Editing a nanobody against a DUF4440 domain-containing protein

The target is a DUF4440 domain-containing protein from Pseudomonadota, possibly just one domain of it: MVGYDSEAVAQQIRAEFDRYEAALVGNDVAALIGFFRPDAQAIRMMTGSGLYGIEEIANFRKTRDATDMARDLLRVEIRVLAADIAVATAEYRRTGSGLNGAQTQVWQRGPEGWKIACAHVSLEG

The starting nanobody, numbered sequentially rather than by an antibody scheme, is: QGQLVESGGGLVQPGGSLRLSCADAGDLFPYFYMAWYRQAPGKERELVARISTSGSPDYADFVKGRFTISRDNAKSTLYLQMNSLKPEDTAMYYCARLGFWGFRPREAYWGQGTRVTVSA

Predicted starting complex, target first:
């Protein structure tokens, strides 16, 4: 991992995080699927269950109730672990329901750019 | 994930042309980096061409402009137009759905293959 700049990686991940947030709020299903690594290794966890592999993640995005997706970001933190691995975390509040939540995204750089390898979303309920 | 089914192989004279097709039965085709590989008898499977989700192609050096990879995301179909075929192109041709790394055959999902034979 010679010659990487962790501040530059953090800026790249913040840009990816912001694009993901915009796609989420707009329920851009195609974009949301495309942020995840396109194979069996992708994971999206949620309270009490999980989605394993891009097929389960894509089906979830296509069938998800999108009526309460807008959220205020209360805190965003980015941690660079290596030239090709970073973590983004968010604490947020859904603007419709007022529910508080948290999200962790593990980003991994591959040949096609940064992809989410693993995400975990919790929402009070 | 959906099955990959190749077609369009066959017997052709040197200098001839063939168009290979690969149909993806699943609905996630647009999200995958796709590739054609080939394997001649007694040789290892080798990359022929690959194409990004947006249609940007990349070719093995031996192709030298003779082949064109393309994709139709609406029809979930991958193509390989092969022109100026040589006896050295004789091989089983495989469609591959590539994983995150884009270059790792062990992480790819493979079709059954279609045979191309180039002989006088």
């Amino acid at each position: 991992m010679v010659g990487y700049d962790s501040e530059a990686v953090a800026q790249q991940i913040r840009a990816e995080f912001d694009r993901y947030e915009a796609a989420l709020v707009g329920n851009d299903v195609a974009a949301l699927i495309g942020f995840f690594r396109p194979d069996a290794q992708a994971i999206r966890m949620m309270t009490g269950s999980g989605l394993y592999g891009i097929e389960e993640i894509a089906n979830f995005r296509k069938t998800r109730d999108a009526t309460d997706m807008a959220r205020d970001l209360l805190r965003v933190e980015i941690r660079v672990l290596a030239a090709d691995i970073a973590v983004a975390t968010a604490e947020y509040r859904r603007t419709g329901s007022g529910l508080n939540g948290a999200q962790t995204q593990v980003w991994q750089r591959g040949p096609e750019g940064w992809k989410i390898a693993c995400a975990h979303v919790s929402l009070e309920g | 994930q959906g099955q990959l089914v190749e077609s369009g192989g066959g017997l052709v004279q040197p200098g001839g042309s063939l168009r290979l097709s690969c149909a993806d039965a699943g609905d996630l085709f647009p999200y995958f980096y796709m590739a054609w590989y080939r394997q001649a008898p007694g040789k290892e499977r080798e990359l022929v061409a690959r194409i990004s989700t947006s249609g940007s192609p990349d070719y093995a050096d031996f192709v030298k402009g003779r082949f064109t990879i393309s994709r139709d995301n609406a029809k979930s179909t991958l193509y390989l137009q092969m022109n100026s075929l040589k006896p050295e192109d004789t091989a089983m041709y495989y469609c591959a759905r590539l994983g995150f790394w884009g270059f790792r055959p062990r992480e790819a999902y493979w079709g059954q293959g279609t045979r191309v034979t180039v002989s006088a």

Nothing here has been assayed, and every structure and effect on binding is a model's prediction.

Is the variant with Y31E, W101M and F103N predicted to bind the target more tightly than the starting design? No, less tightly. The edits remove aromatic side chains from the binder, one in CDR1 and two in CDR3. Neither design can be placed reliably on the target, so contacts cannot explain the loss. The starting design remains the incumbent, the best so far.

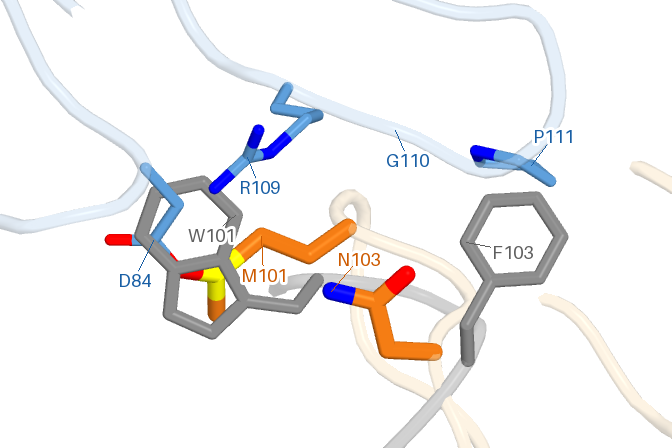
W101M and F103N near target Asp84, Arg109, Gly110 and Pro111, with the old binder laid onto the new pose, old side chains gray, new ones orange and target residues blue. Only one of the repeated predictions is pictured each time, with dashes for its possible hydrogen bonds; the text counts only contacts that most of the models share.

Will Y33L let the binder engage the target more strongly? Yes, more strongly, the model predicts. The binder now takes up a defined position, with Leu33 of CDR1 resting against target Glu112. A compact leucine may fit easily beside this target loop, but there is no dependable earlier pose to show what tyrosine does there. Y33L is carried forward.

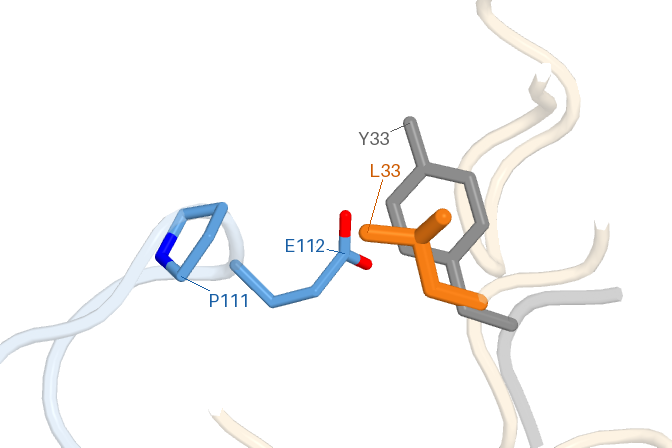
Y33L beside target Pro111 and Glu112.

How does binding shift, if at all, with Y31F and L33Y? It makes no appreciable shift in the prediction. In CDR1, Phe31 loses the hydrogen bond that Tyr31 makes to the backbone of target Ala30, yet still lies against target Ala30, Ile33 and Gly34, suggesting that the ring matters more than the hydroxyl. The binder's restored Tyr33 meets target Glu112 as leucine does, so tyrosine is tolerated in this combination. The incumbent stays.

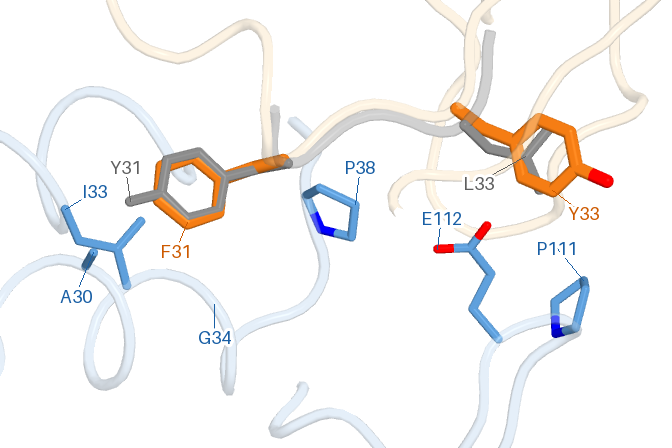
Y31F and L33Y with target Ala30, Ile33, Gly34 and Glu112.

If Y31F, F32S and F103L were made, would the result be a stronger or weaker binder? Neither; predicted binding is comparable. Binder Phe31 again keeps its packing without the hydrogen bond. Ser32 only grazes target Pro38, which Phe32 presses against, and binder position 103 has no lasting contact either way. Elsewhere, binder Asp27 gains packing against target Lys62, while binder Leu28 leaves target Glu55 and Ala58. These changes may offset one another, and none of the edits is kept.

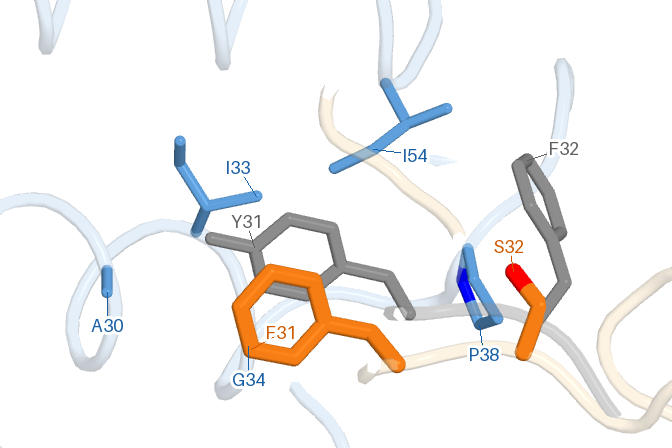
Y31F and F32S with target Ala30, Ile33, Gly34, Pro38 and Ile54.

If the incumbent acquires T53S, which direction does binding move? Probably nowhere; the prediction stays flat. At this CDR2 position, both threonine and serine hydrogen-bond to target Glu112 through backbone and side chain. Serine keeps the hydroxyl, so threonine's extra methyl group seems to add little. The incumbent is unchanged.

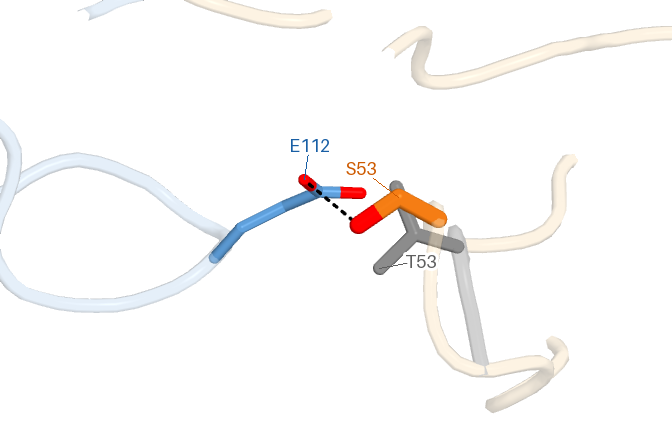
T53S beside target Glu112.

Does the variant with D27E and G99K gain or lose affinity for the target? It loses a great deal of predicted affinity. In the incumbent, Asp27 of CDR1 forms a salt bridge with target Lys62, and Gly99 of CDR3 brushes target Asp39. The variant has no reliable pose, although its charges look complementary to those partners. Lysine may not fit where glycine does, or the longer glutamate may misplace its charge. Both edits are dropped.

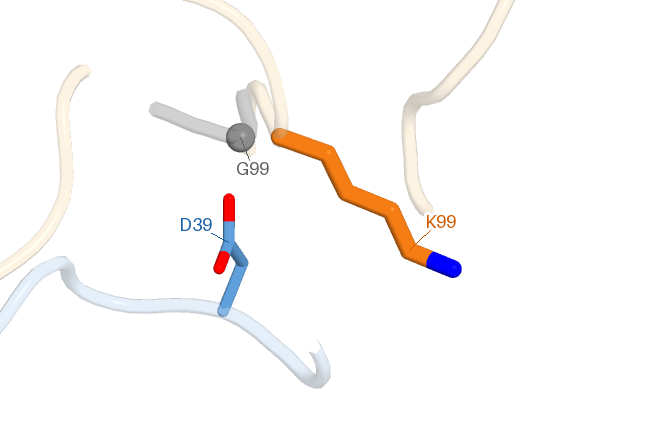
G99K near target Asp39, with the variant laid onto the earlier design's pose.

Is the variant with Y31F, S52T and W101L expected to bind more tightly than the incumbent? Yes, more tightly. Binder Phe31 gives up the hydrogen bond but holds the same patch of target helix. In CDR2, Thr52 sits against target Glu112, which Ser52 hardly reaches. Binder Leu101, like the tryptophan before it, only skims the target around Gln108 and Pro111.

Binder Phe32 also gains packing with target Ile54, and binder Thr53 with target Glu112. A closer overall fit may explain the gain, though no single edit can claim it. All three are carried forward.

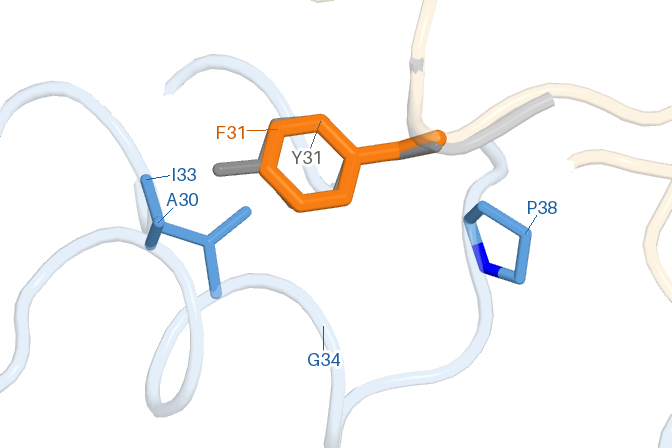
Y31F with target Ala30, Ile33, Gly34 and Pro38.

Will F100T let the binder engage the target more strongly? No, far less strongly, by the model's account. Phe100 of CDR3 nestles among target Arg37, Pro38, Gln108, Arg109, Gly110 and Lys115, and its backbone hydrogen-bonds to target Asp39. Proline and the carbon stems of long polar side chains can make a good seat for a ring. Threonine is probably too small and polar to fill it, and the binder's placement becomes uncertain. Phe100 stays.

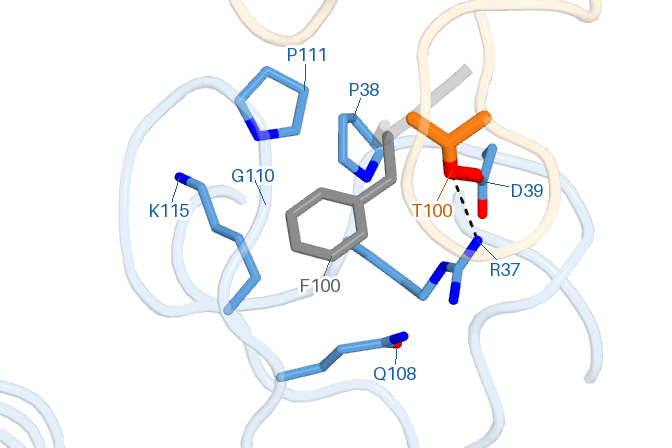
F100T among target Arg37, Pro38, Asp39, Gln108, Gly110 and Lys115.

How does binding shift, if at all, with L28F? It shifts sharply downward in the prediction. Leu28 of CDR1 lies along a target helix, touching Ile54, Glu55 and Ala58. With phenylalanine, the model finds no convincing pose. The larger, rigid ring may not fit a surface that accommodates leucine, even though both are hydrophobic. The edit is discarded.

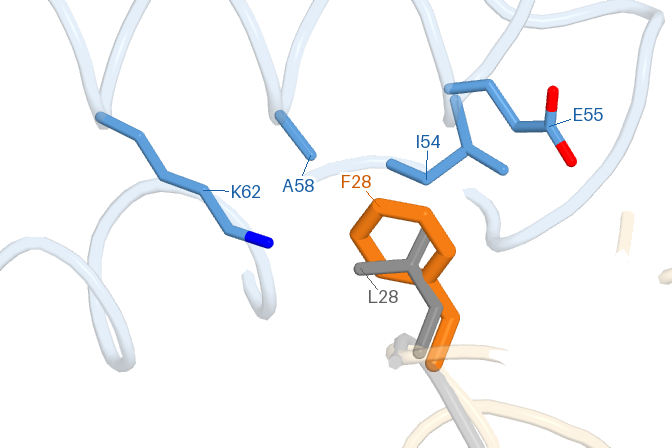
L28F beside target Ile54, Glu55, Ala58 and Lys62.

Would F31R and F100Q make a stronger or weaker binder? Much weaker, as computed. The binder loses both the ring against target Ala30, Ile33 and Gly34 and the ring seated between target Pro38 and Lys115, and its pose is no longer well defined. Charged arginine and polar glutamine are plausibly poor substitutes for that packing, though their effects cannot be separated here. The incumbent stands.

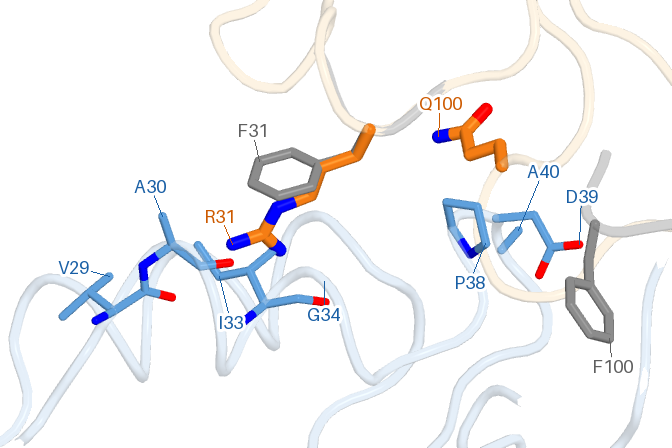
F100Q and F31R near target Ala30, Ile33, Gly34, Pro38 and Asp39, with the variant laid onto the earlier design's pose.

Supposing the incumbent acquires T52N and F100I, which way does predicted binding move? Downward, most likely, and a long way. The edits replace the threonine against target Glu112 and the CDR3 ring, leaving no trustworthy pose. Isoleucine is hydrophobic but branched rather than flat, which hints that shape matters at binder position 100, although Asn52 may share the blame. Neither edit is kept.

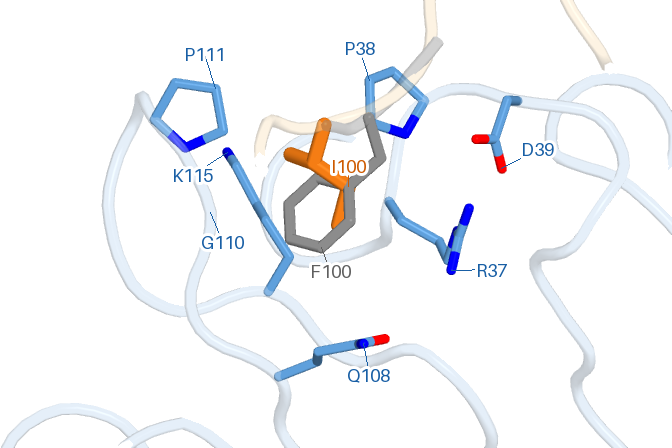
F100I among target Arg37, Pro38, Asp39, Gln108, Gly110 and Lys115.

Does the variant with L28M, F100W and G102L gain or lose affinity? It loses modelled affinity heavily. Binder Leu28 and Phe100 both fit against the target in the incumbent, whereas Gly102 has no persistent contact. The variant cannot be placed with confidence. Tryptophan may be too large for phenylalanine's seat, methionine may suit the target helix less well, or losing glycine may restrict CDR3. All three edits are set aside.

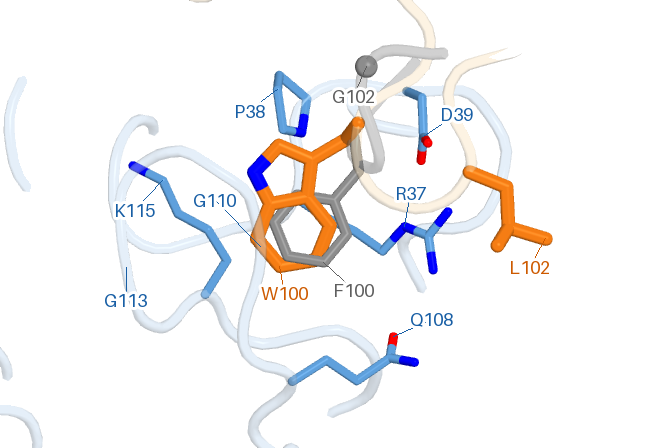
F100W and G102L with target Arg37, Pro38, Asp39, Gln108, Gly110 and Lys115.

Is the variant with P30Q, T53S and F103E predicted to bind more tightly than the incumbent? Yes, more tightly. Binder Ser53 keeps the backbone hydrogen bond to target Glu112 and trades threonine's packing for a side-chain hydrogen bond. Binder positions 30 in CDR1 and 103 in CDR3 have no stable target contact before or after, and binder Leu28 slips off target Ile54.

The contacts do not clearly explain the gain. Since T53S alone is neutral on an earlier incumbent, the other edits may help indirectly, perhaps through loop shape. All three are carried forward.

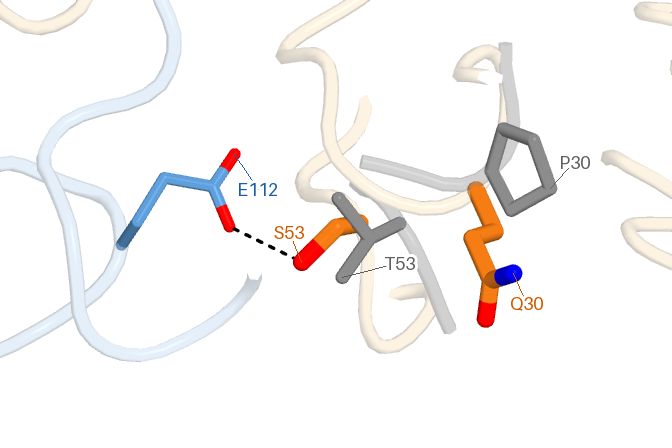
T53S and P30Q, shown with target Glu112.

Will D58K and R106E let the binder engage the target more strongly? Yes, more strongly, according to the prediction. Neither position 58 in CDR2 nor position 106 in CDR3 holds a target contact with either side chain, although binder Leu33 now rests against target Pro111. The charge reversals might act through longer-range electrostatics or loop positioning, but the contacts leave the cause open. Both join the incumbent.

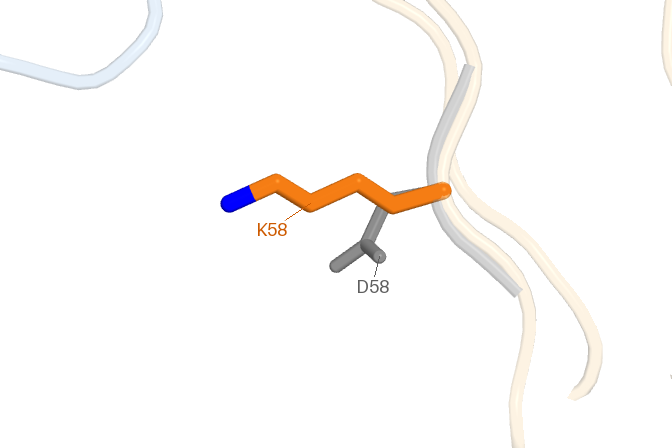
D58K, with no target residue close enough to be drawn.

How does binding shift, if at all, with S53Y, S54H and L101I? Computed binding shifts steeply downward. In CDR2, Tyr53 keeps the backbone hydrogen bond to target Glu112 and adds packing against target Pro38, Glu112 and Lys115, but loses serine's side-chain hydrogen bond. Binder His54 and Ile101 touch the target only lightly, as their predecessors do. The lost bond or crowding around Glu112 may outweigh the added packing, though no edit is isolated. The incumbent is retained.

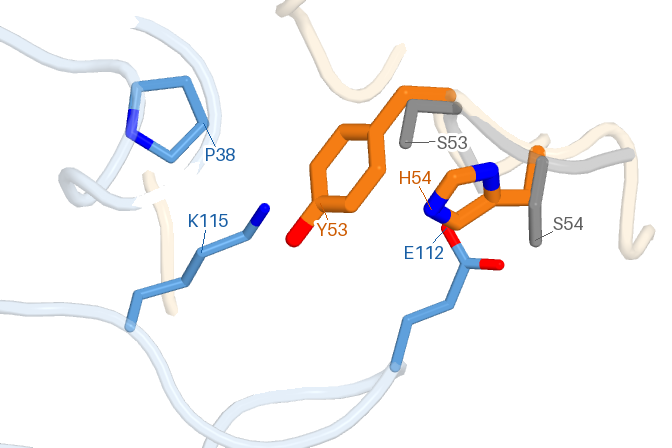
S53Y and S54H with target Pro38, Glu112 and Lys115.

If F32N were made, would the result be a stronger or weaker binder? Weaker, the model predicts. Phe32 of CDR1 lies against target Pro38 and Ile54. Asn32 instead hydrogen-bonds to the backbone of Pro38, while binder Leu28 regains its contact with Ile54. The new polar bond apparently does not repay the loss of a ring on these nonpolar side chains. Phe32 stays.

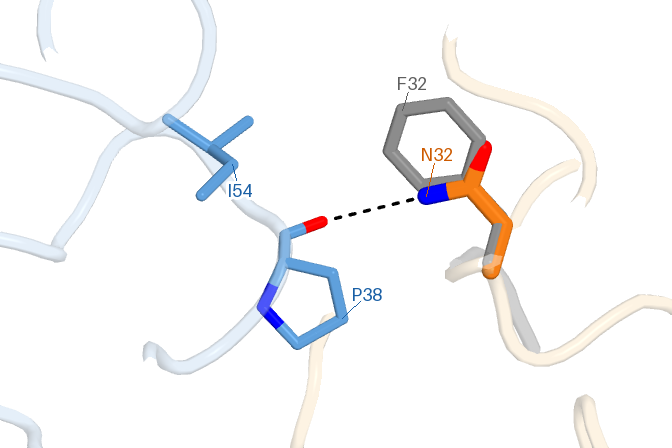
F32N beside target Pro38 and Ile54.

The best design overall comes from the step that adds D58K and R106E, and it also carries P30Q, Y31F, Y33L, S52T, T53S, W101L and F103E. It is predicted to bind far better than the starting design, with moderate confidence in its modelled interface. Its sequence is: QGQLVESGGGLVQPGGSLRLSCADAGDLFQFFLMAWYRQAPGKERELVARITSSGSPKYADFVKGRFTISRDNAKSTLYLQMNSLKPEDTAMYYCARLGFLGERPEEAYWGQGTRVTVSA

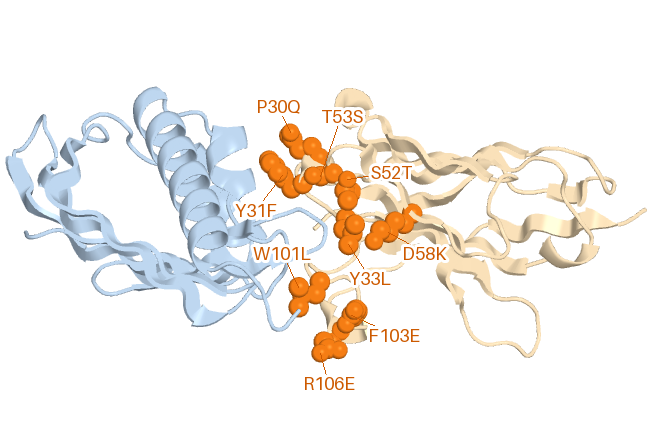
The whole final complex, with the target pale blue, the binder pale orange and side chains that differ from the start as orange spheres.

Against this target, the predictions favor a binder with Phe100 seated among target Arg37, Pro38, Gln108 to Gly110 and Lys115. In CDR1 they favor Leu28 against target Glu55 and Ala58, an aromatic ring at position 31 against target Ala30, Ile33 and Gly34, and Phe32 against target Pro38 and Ile54. Binder Asp27 supplies a salt bridge to target Lys62. The target loop at Pro111 and Glu112 is met by binder Leu33, Arg50 and Thr52, with a small hydroxyl-bearing side chain at position 53.

The predictions disfavor shrinking binder Phe100 to threonine, enlarging Leu28 to phenylalanine and exchanging Phe32 for asparagine. Every other replacement of Phe100 also fares badly, as does added bulk at positions 53 and 54 or at Gly99, though these are seen only in combined edits. Polar or charged side chains appear easiest to accommodate at binder positions 30, 58, 103 and 106, which make no lasting contact with the target.